# Shaping a minibinder against PqqD, one side chain at a time

The surface covered by the binder lay near the N-terminal end of coenzyme PQQ synthesis protein D (PqqD) from *Microbacterium*. It was made of short β-strands and their adjoining loops, and it mixed nonpolar side chains with polar and acidic ones.

Target sequence: MGHSETQQWRIADAVAWTSNSDGIVALDLESETAHPTALLGTAAFIWDELDANGPIDTEHLLRNIAMAFEVGVDEIRADVIDLLATLRDGGLATTQVSTTVG

Starting 94-residue minibinder: SKKFVAKIVYDDDEGYLAVNVGGQTYKIRLKGKAFKGKKVKAAVLEKFIEAFEKKFAAANSEEEFMKVLVKFNELVNEFLEAVEEAEEEEEEEE

Computed backbone of the complex, before any changes:
């Protein structure tokens, strides 16, 4: 019987960011071509979750967001996964594997 | 090949980042109101310092070192300007 690996999300190591009342400004310091990015609305909320609770399992993050917005996980899953992928593509968030010893 | 072991220090009183390497000091003047208004904490500058000390150490020539230095200056000030732009948009909202 195999044991599955879990994917955890976190803010990438080489990211500088700051927050204000309306959002986040973030920059991937390892990229040769990146420019500062403003994260607003739902993206800012996800960022705050990664900052406060990362490294965090994808499902745990979805539950936190769903609870905060008082909706079901299924209602937001695709949108949150798309936003996470966008952050990863921009070098702002990354994943790591948490392996449970079976 | 050459190694550029740089030590970067933030001078809070004068508002610059000093890049010290091989007995030379290069100063990067921090622009914009966001830093003077303390909208950007020192911990954020420490992230820039940590990242660029690694990039300087990876340089293999004086030319590569100077390119990293120019990039450092551009990115840190572009970041500070972006923080200012976000603040100005807030003031203009309803």
């Amino acid at each position: 019987m195999g044991h599955s690996e879990t994917q955890q999300w976190r803010i990438a190591d080489a990211v500088a960011w700051t927050s204000n009342s309306d959002g986040i400004v973030a920059l991937d310091l390892e990229s040769e071509t990146a420019h500062p990015t403003a994260l607003l609305g739902t993206a800012a909320f996800i960022w705050d979750e990664l900052d406060a609770n990362g490294p965090i399992d994808t499902e745990h993050l979805l539950r936190n967001i769903a609870m905060a917005f008082e909706v079901g996980v299924d209602e937001i899953r695709a949108d949150v996964i798309d936003l996470l992928a966008t952050l990863r593509d921009g070098g702002l968030a990354t994943t790591q594997v948490s392996t449970t010893v079976g | 090949s050459k190694k550029f072991v740089a030590k970067i220090v933030y001078d809070d009183d004068e508002g610059y980042l000093a890049v010290n390497v091989g007995g030379q000091t290069y100063k990067i003047r921090l622009k914009g109101k966001a830093f003077k208004g303390k909208k950007v904490k020192a911990a954020v500058l420490e992230k820039f310092i940590e990242a660029f000390e690694k990039k300087f150490a990876a340089a293999n020539s004086e030319e590569e070192f100077m390119k990293v230095l120019v990039k450092f200056n551009e990115l840190v000030n572009e970041f500070l300007e972006a923080v200012e732009e976000a603040e100005e948009e807030e003031e203009e909202e309803e």

All structures and changes in binding described here were predicted by computation, and none was observed in an experiment. In each round, mutations were made in the baseline, the best design up to that point, and the result was compared with it. The first baseline was the starting design, which the model could not place on the target with confidence.

## Round 1. K47→E

K47→E, in the binder's first helix, was predicted to weaken binding. The mutation reversed a charge, and an added carboxylate may have been unwelcome near an acidic target. Neither version had a reliable placement, however, so no contact could be blamed. K47 was retained.

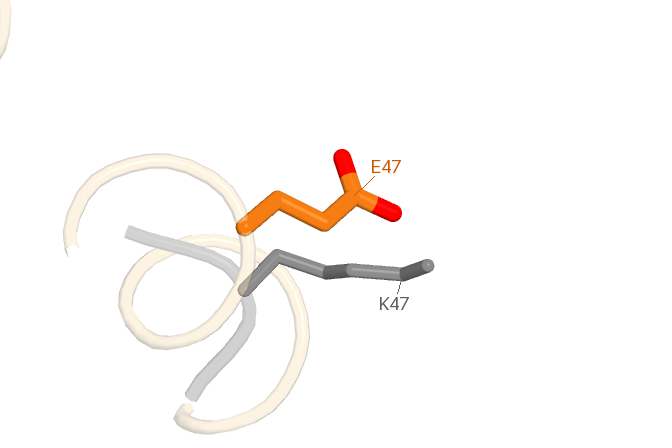
K47→E, with the old binder overlaid on the new pose, the old side chain in gray and the new in orange; target residues, blue in these close-ups, are too distant to appear. The close-ups each come from a single predicted structure, whose polar contacts are dashed; the discussion ignores those that don't recur across predictions.

## Round 2. E90→D

In the second helix, E90→D left predicted binding about the same. Aspartate preserved the negative charge on a shorter side chain, and the binder's position remained uncertain. The baseline was unchanged.

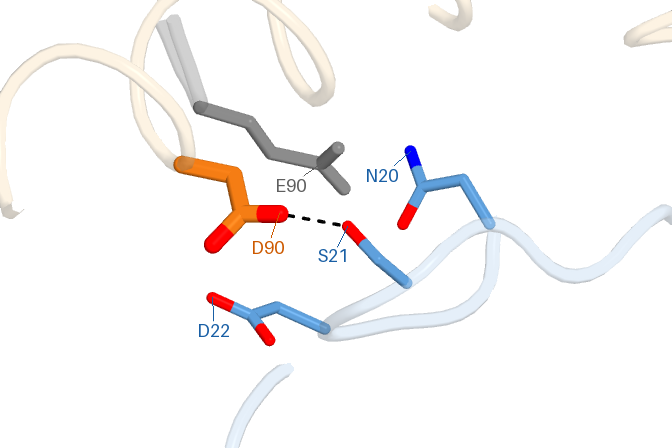
E90→D, with target residues N20, S21 and D22.

## Round 3. V83→E

The calculation disfavored V83→E, also in the second helix. A small nonpolar side chain became a charged one, which would be costly to bury, but without a dependable pose that explanation remained a guess. Valine stayed.

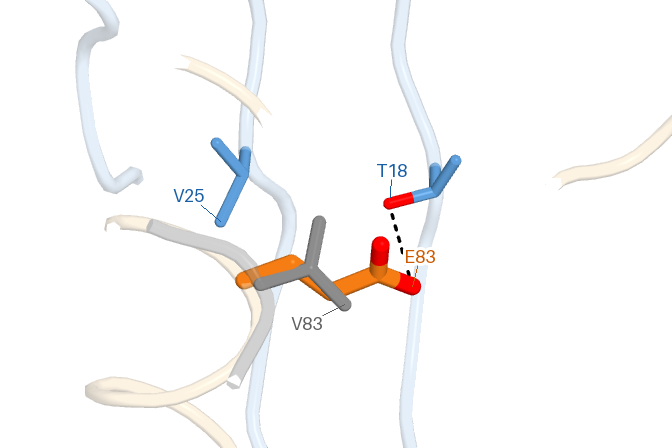
V83→E, with target residues T18 and V25.

## Round 4. A51→V

A51→V, in the first helix, was predicted to strengthen binding. For the first time the model settled on a pose, in which V51 rested against the target's A14 and L29. Valine's two extra methyl groups probably supplied enough nonpolar surface to seat the helix against these residues. This design became the baseline.

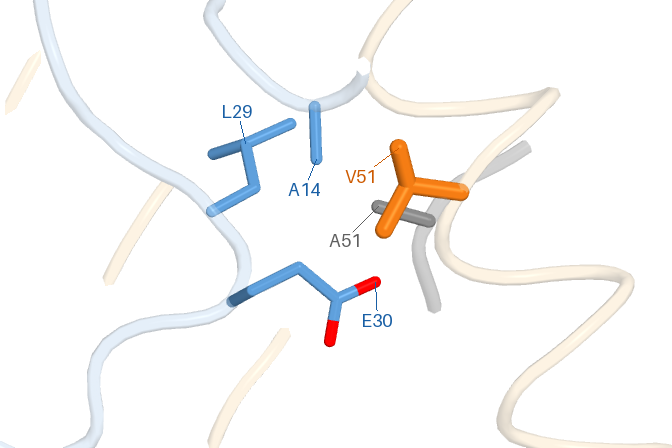
A51→V, with target residues A14, L29 and E30.

## Round 5. F48→S

With F48→S, one turn earlier in the same helix, the binder was far less likely to bind, by the model. The phenylalanine ring had covered a nonpolar patch formed by the target's A16, L27 and L29. With a small, polar serine in its place, the binder could no longer be positioned reliably, which suggested that the ring was an anchor. F48 was kept.

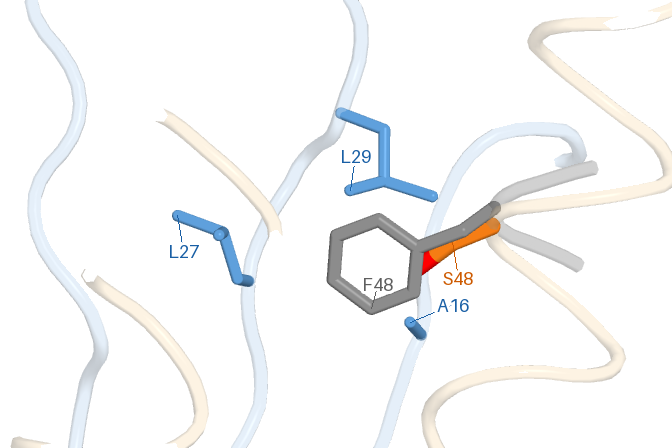
F48→S, with target residues A16, L27 and L29.

## Round 6. K47→F

K47→F, in the first helix, was expected to reduce affinity. Lysine had lain along the target's A14, V15 and A16 and formed a hydrogen bond to the backbone of D13. Phenylalanine kept the nonpolar contacts and reached L29, but could not make that bond. Elsewhere, the binder's V44 lost touch with target T18, and its F79 with target A26.

Like the glutamate of round 1, phenylalanine lacked a positive, hydrogen-donating tip, and that may have been what made lysine preferable. The mutation was discarded.

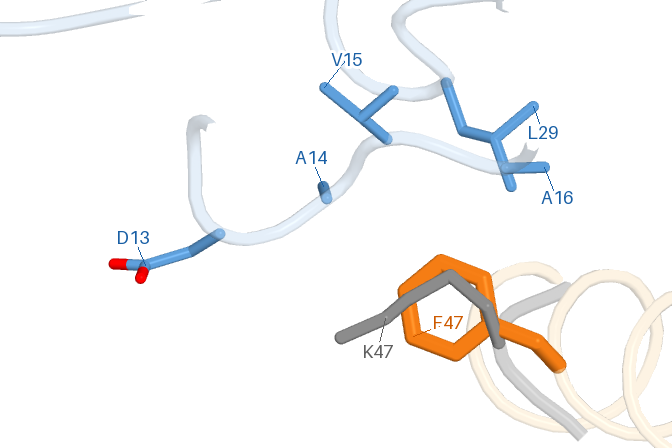
K47→F, with target residues D13, A14, V15, A16 and L29.

## Round 7. A86→E

The calculation neither favored nor disfavored A86→E in the second helix. Alanine had made no consistent contact with the target, whereas glutamate came close to the like charge of target D22. Any repulsion was apparently mild, perhaps because solvent screened it. The baseline kept alanine.

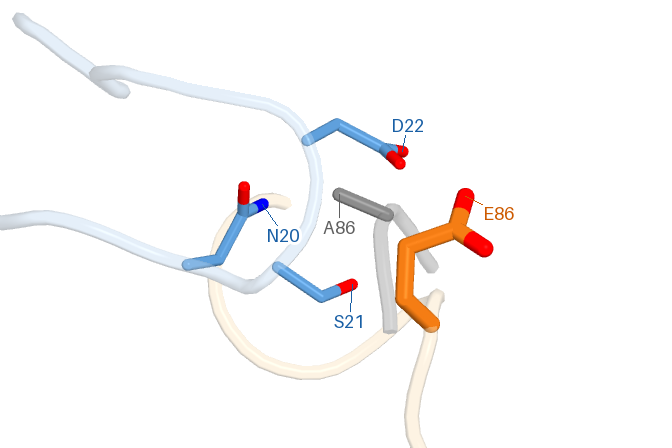
A86→E, with target residues N20, S21 and D22.

## Round 8. F52→Y/K54→R

The pair F52→Y/K54→R, both in the first helix, was expected to enhance affinity. Neither original residue had engaged the target steadily. Afterward, Y52 just grazed the target's L29, and R54 its E30. The binder's K55 also gained a hydrogen bond to the backbone of L29, while its F79 reached target P36.

The benefit may have come from a small reseating of the binder, but it could not be assigned to either mutation alone. Both were carried forward.

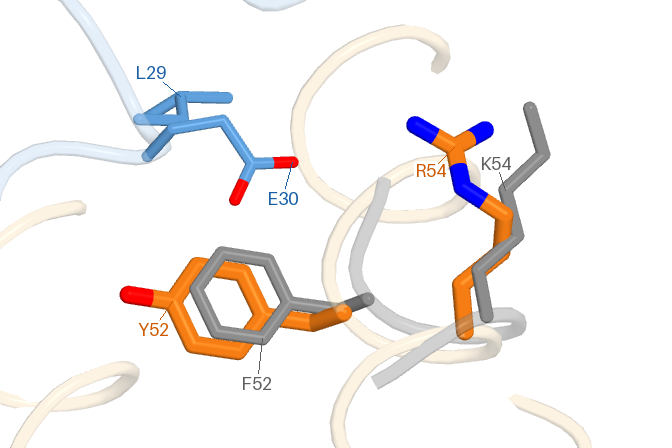
F52→Y/K54→R, with target residues L29 and E30.

## Round 9. A82→L

A82→L, in the second helix, was favored by the calculation. Alanine had reached only the target's P36, while leucine extended to V25 and T37 as well. The binder's A86 gained contact with target N20, although its E78 and V83 drew away from H35 and T18, respectively. The larger nonpolar side chain seemed to fill space that alanine had left empty, and L82 entered the baseline.

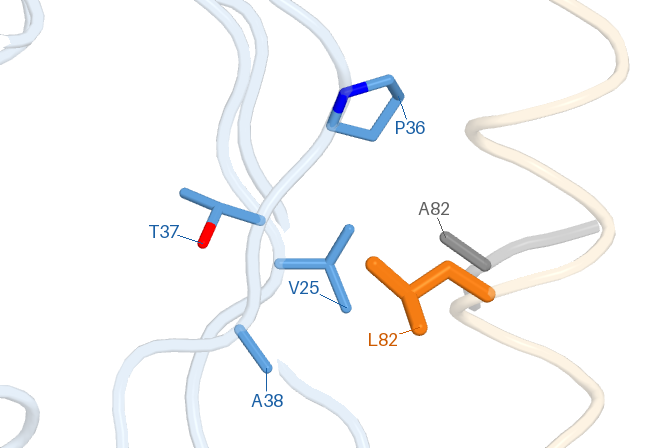
A82→L, with target residues V25, P36, T37 and A38.

## Round 10. R54→M/E78→Q

R54→M/E78→Q, with one mutation in each helix, was predicted to weaken binding greatly. In the current baseline, R54 formed a salt bridge with the target's E30, and E78 formed a hydrogen bond with H35 while lying against P36. Methionine made no lasting contact, and glutamine kept only P36. The binder's V83 regained target T18.

Two charges and their polar interactions had disappeared together, so the damage could have come from either mutation or from their combination. Neither was adopted.

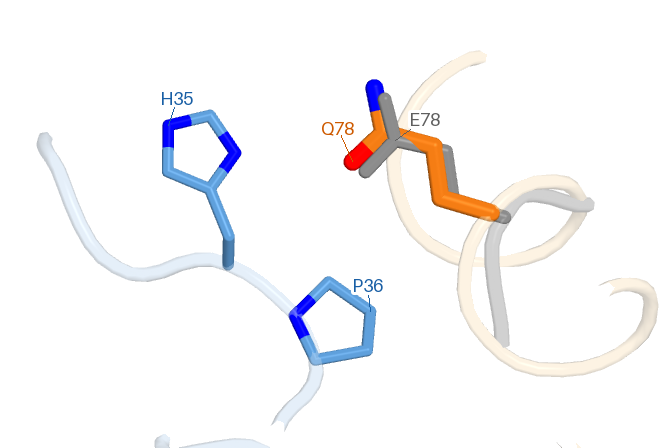
The E78→Q mutation of this pair, with target residues H35 and P36.

## Round 11. L75→Q

L75→Q, in the second helix, made little difference to predicted affinity. Leucine had touched the target's L27, and glutamine touched both L27 and L29. The binder's F48 lost L27, while its E78 and V83 picked up target H35 and T18. The position may have been exposed enough for glutamine to use its methylene groups without burying its amide. With no clear gain, leucine remained.

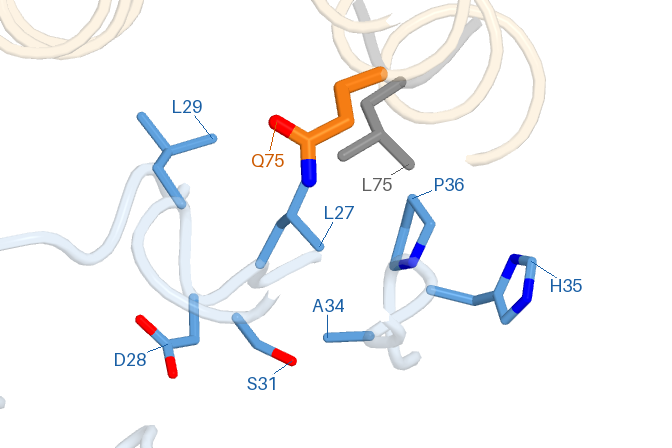
L75→Q, with nearby target residues including L27, L29, H35 and P36.

## Round 12. V51→R

The calculation strongly disfavored V51→R in the first helix. Arginine preserved valine's contacts with the target's A14 and L29, and added a hydrogen bond to the D13 backbone and a salt bridge with E30. However, the binder's R54 lost its own bridge to E30. In the second helix, A86 left target N20 and D22, E85 approached the like charge of D22, and V83 gained T18.

The new salt bridge thus only replaced an existing one, and fitting a long, charged residue into a nonpolar site may have shifted the whole binder. V51 was retained.

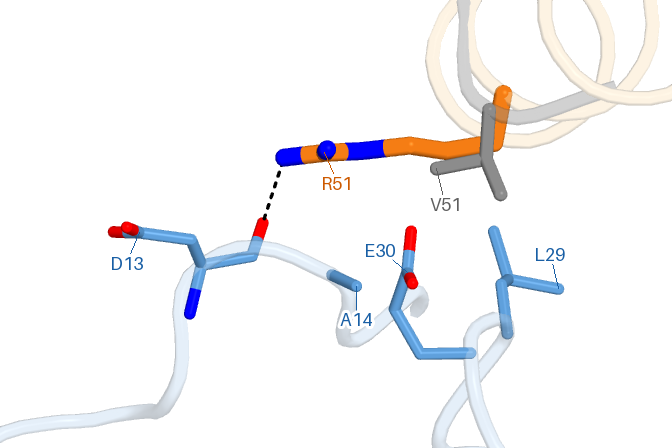
V51→R, with target residues D13, A14, L29 and E30.

## Round 13. F79→M

A large drop in affinity was expected from F79→M, in the second helix. Phenylalanine had spanned the target's A16, W17, T18, V25, A26, L27 and P36. Methionine no longer reached T18, A26 or L27, and the binder's L82 lost target T37, although its E78 gained packing with H35. Hydrophobicity alone was apparently insufficient here, since a slender, flexible chain could not cover the strands as the broad ring had. The baseline kept F79.

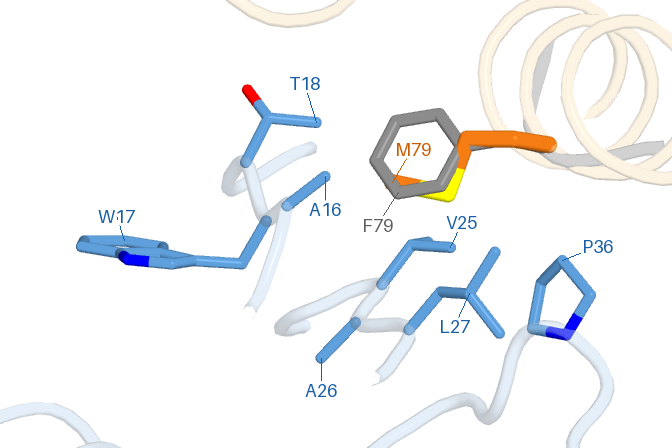
F79→M, with target residues A16, W17, T18, V25, A26, L27 and P36.

## Round 14. A86→E

A86→E, tried again in the second helix of the newer baseline, left the modelled likelihood of binding about the same. Alanine now touched the target's N20 and D22, and glutamate gave up both. In exchange, the binder's L82 formed a backbone hydrogen bond with N20 and its V83 met T18, while E85 replaced E89 as the acidic residue near target D22. This end of the helix seemed able to rearrange at little cost. The mutation was not kept.

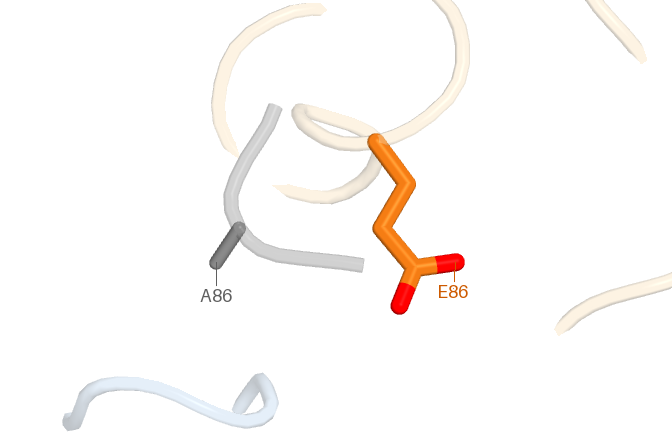
A86→E, with the old binder overlaid on the new pose and no target residue near enough to be drawn.

## Round 15. V40→I

No appreciable change in binding was predicted for V40→I in the first helix. Valine had only brushed the target's T18, and the larger isoleucine made no persistent contact. The binder's E78 gained packing with target H35, and its A86 lost N20. The added bulk appeared to contribute nothing, and the baseline stood.

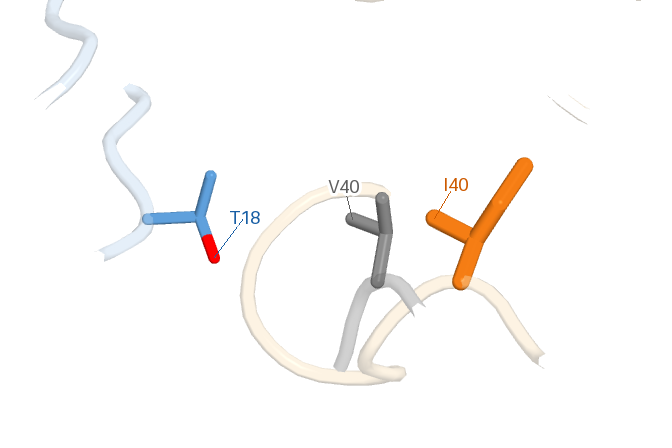
V40→I, with target residue T18.

## Round 16. R54→K

R54→K, a reversion in the first helix, was neutral in the calculation. Lysine kept the positive charge but lost the salt bridge to the target's E30, while the binder's E78 and V83 gained packing with H35 and T18. The bridge itself therefore seemed dispensable. This suggested that the penalty in round 10 involved E78 or the loss of charge at position 54, though it did not separate the two. R54 stayed.

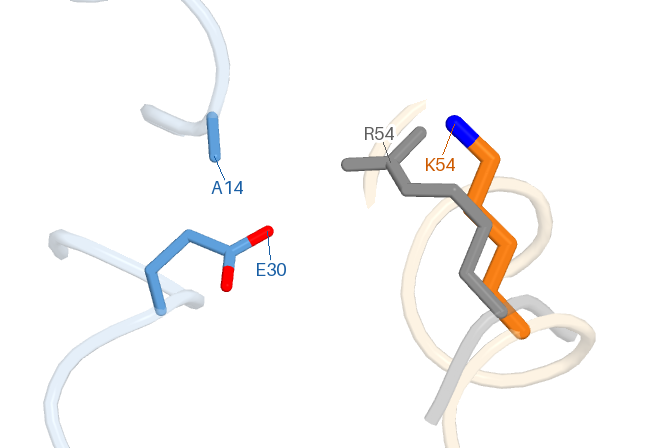
R54→K, with target residues A14 and E30.

## Round 17. R54→K/E87→T

R54→K/E87→T, which combined the same reversion with a mutation in the second helix, was expected to leave affinity essentially unchanged. The bridge to target E30 again disappeared, and threonine lost the marginal contact that E87 had made with target S21. The binder's V83 gained T18, and its K47 lost A14. Neither surrendered contact appeared essential, but the pair offered no advantage and was set aside.

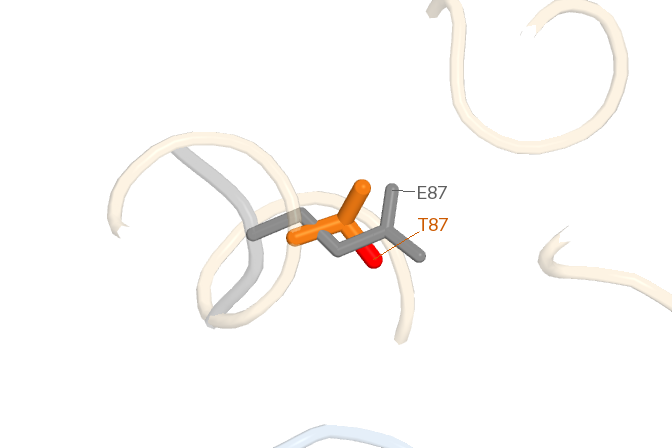
The E87→T mutation of this pair, with no target residue near enough to be drawn.

## Round 18. V40→A

With V40→A in the first helix, the binder was more likely to bind, by the model. Alanine, like valine, made only glancing contact with the target's T18, but F35, in a binder loop, now settled against that threonine. A smaller side chain may have made room for the ring, which would also account for isoleucine bringing no benefit. A40 joined the baseline.

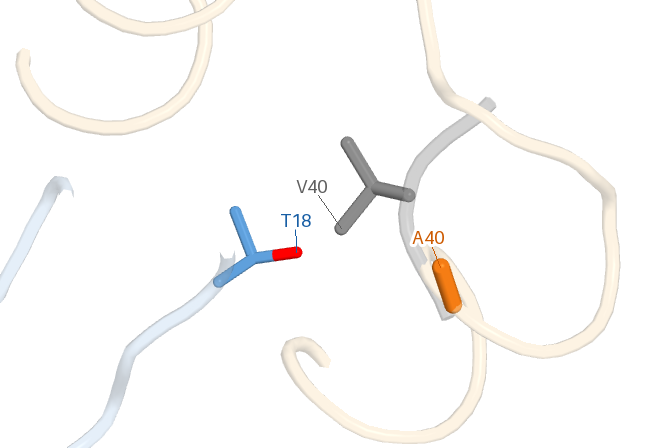
V40→A, with target residue T18.

## Round 19. E94→N

E94→N, at the binder's C-terminus, had no discernible effect on predicted binding. Neither side chain engaged the target consistently, so removing this charge probably left the interface undisturbed. E94 was retained.

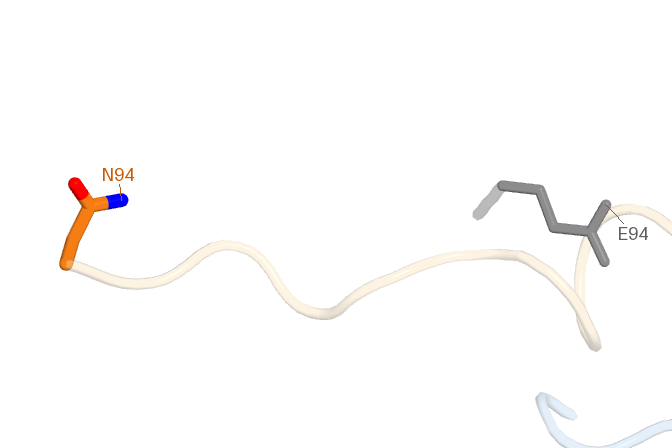
E94→N, with the old binder overlaid on the new pose and no target residue near enough to be drawn.

## The resulting design

The best design was that of round 18, carrying V40→A/A51→V/F52→Y/K54→R/A82→L. It was predicted to bind far more strongly than the starting design, and its interface was modelled with confidence.

Final sequence: SKKFVAKIVYDDDEGYLAVNVGGQTYKIRLKGKAFKGKKAKAAVLEKFIEVYERKFAAANSEEEFMKVLVKFNELVNEFLELVEEAEEEEEEEE

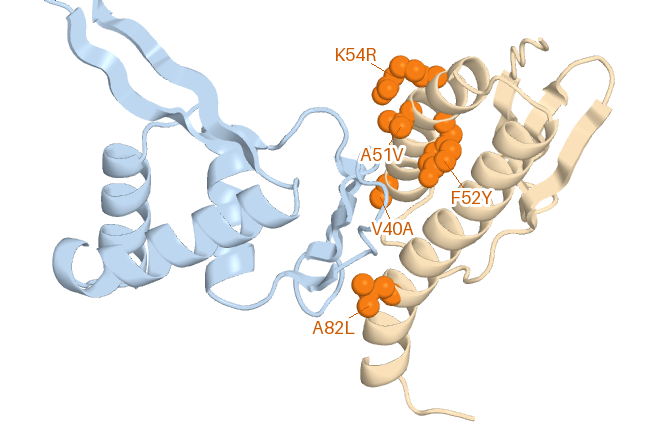
The final complex, with the target in pale blue, the binder in pale orange and the side chains that differ from the start as orange spheres.

## What the predictions favored on this surface

The predictions favored a nonpolar center built on two binder phenylalanines. F48 covered the target's A16, L27 and L29, and F79 spread across the strands from A16 to T18 and from V25 to L27, reaching P36. Around them, aliphatic side chains of suitable size were preferred: valine at binder position 51 against target L29, and leucine at 82 against V25, P36 and T37. Binder V44, V83 and F35 gathered around target T18, where a small residue at position 40 did best.

At the rim, the calculation preferred lysine at binder position 47, which bonded to the target's D13 backbone. Binder K55 bonded to the L29 backbone and E90 to S21, though the value of these bonds was not isolated. Arginine or lysine served at 54, near target E30, and this positive charge was best kept together with E78, the partner of target H35. Positions 75, 86, 87 and 94 tolerated the substitutions tried.

The changes to avoid, by the model, were replacing either central ring with a smaller or more flexible side chain, exchanging K47 for an acidic or aromatic residue, and putting charge where a valine served, as with arginine at 51 or, less certainly, glutamate at 83. New polar bonds did not make up for a poorer fit at the nonpolar center.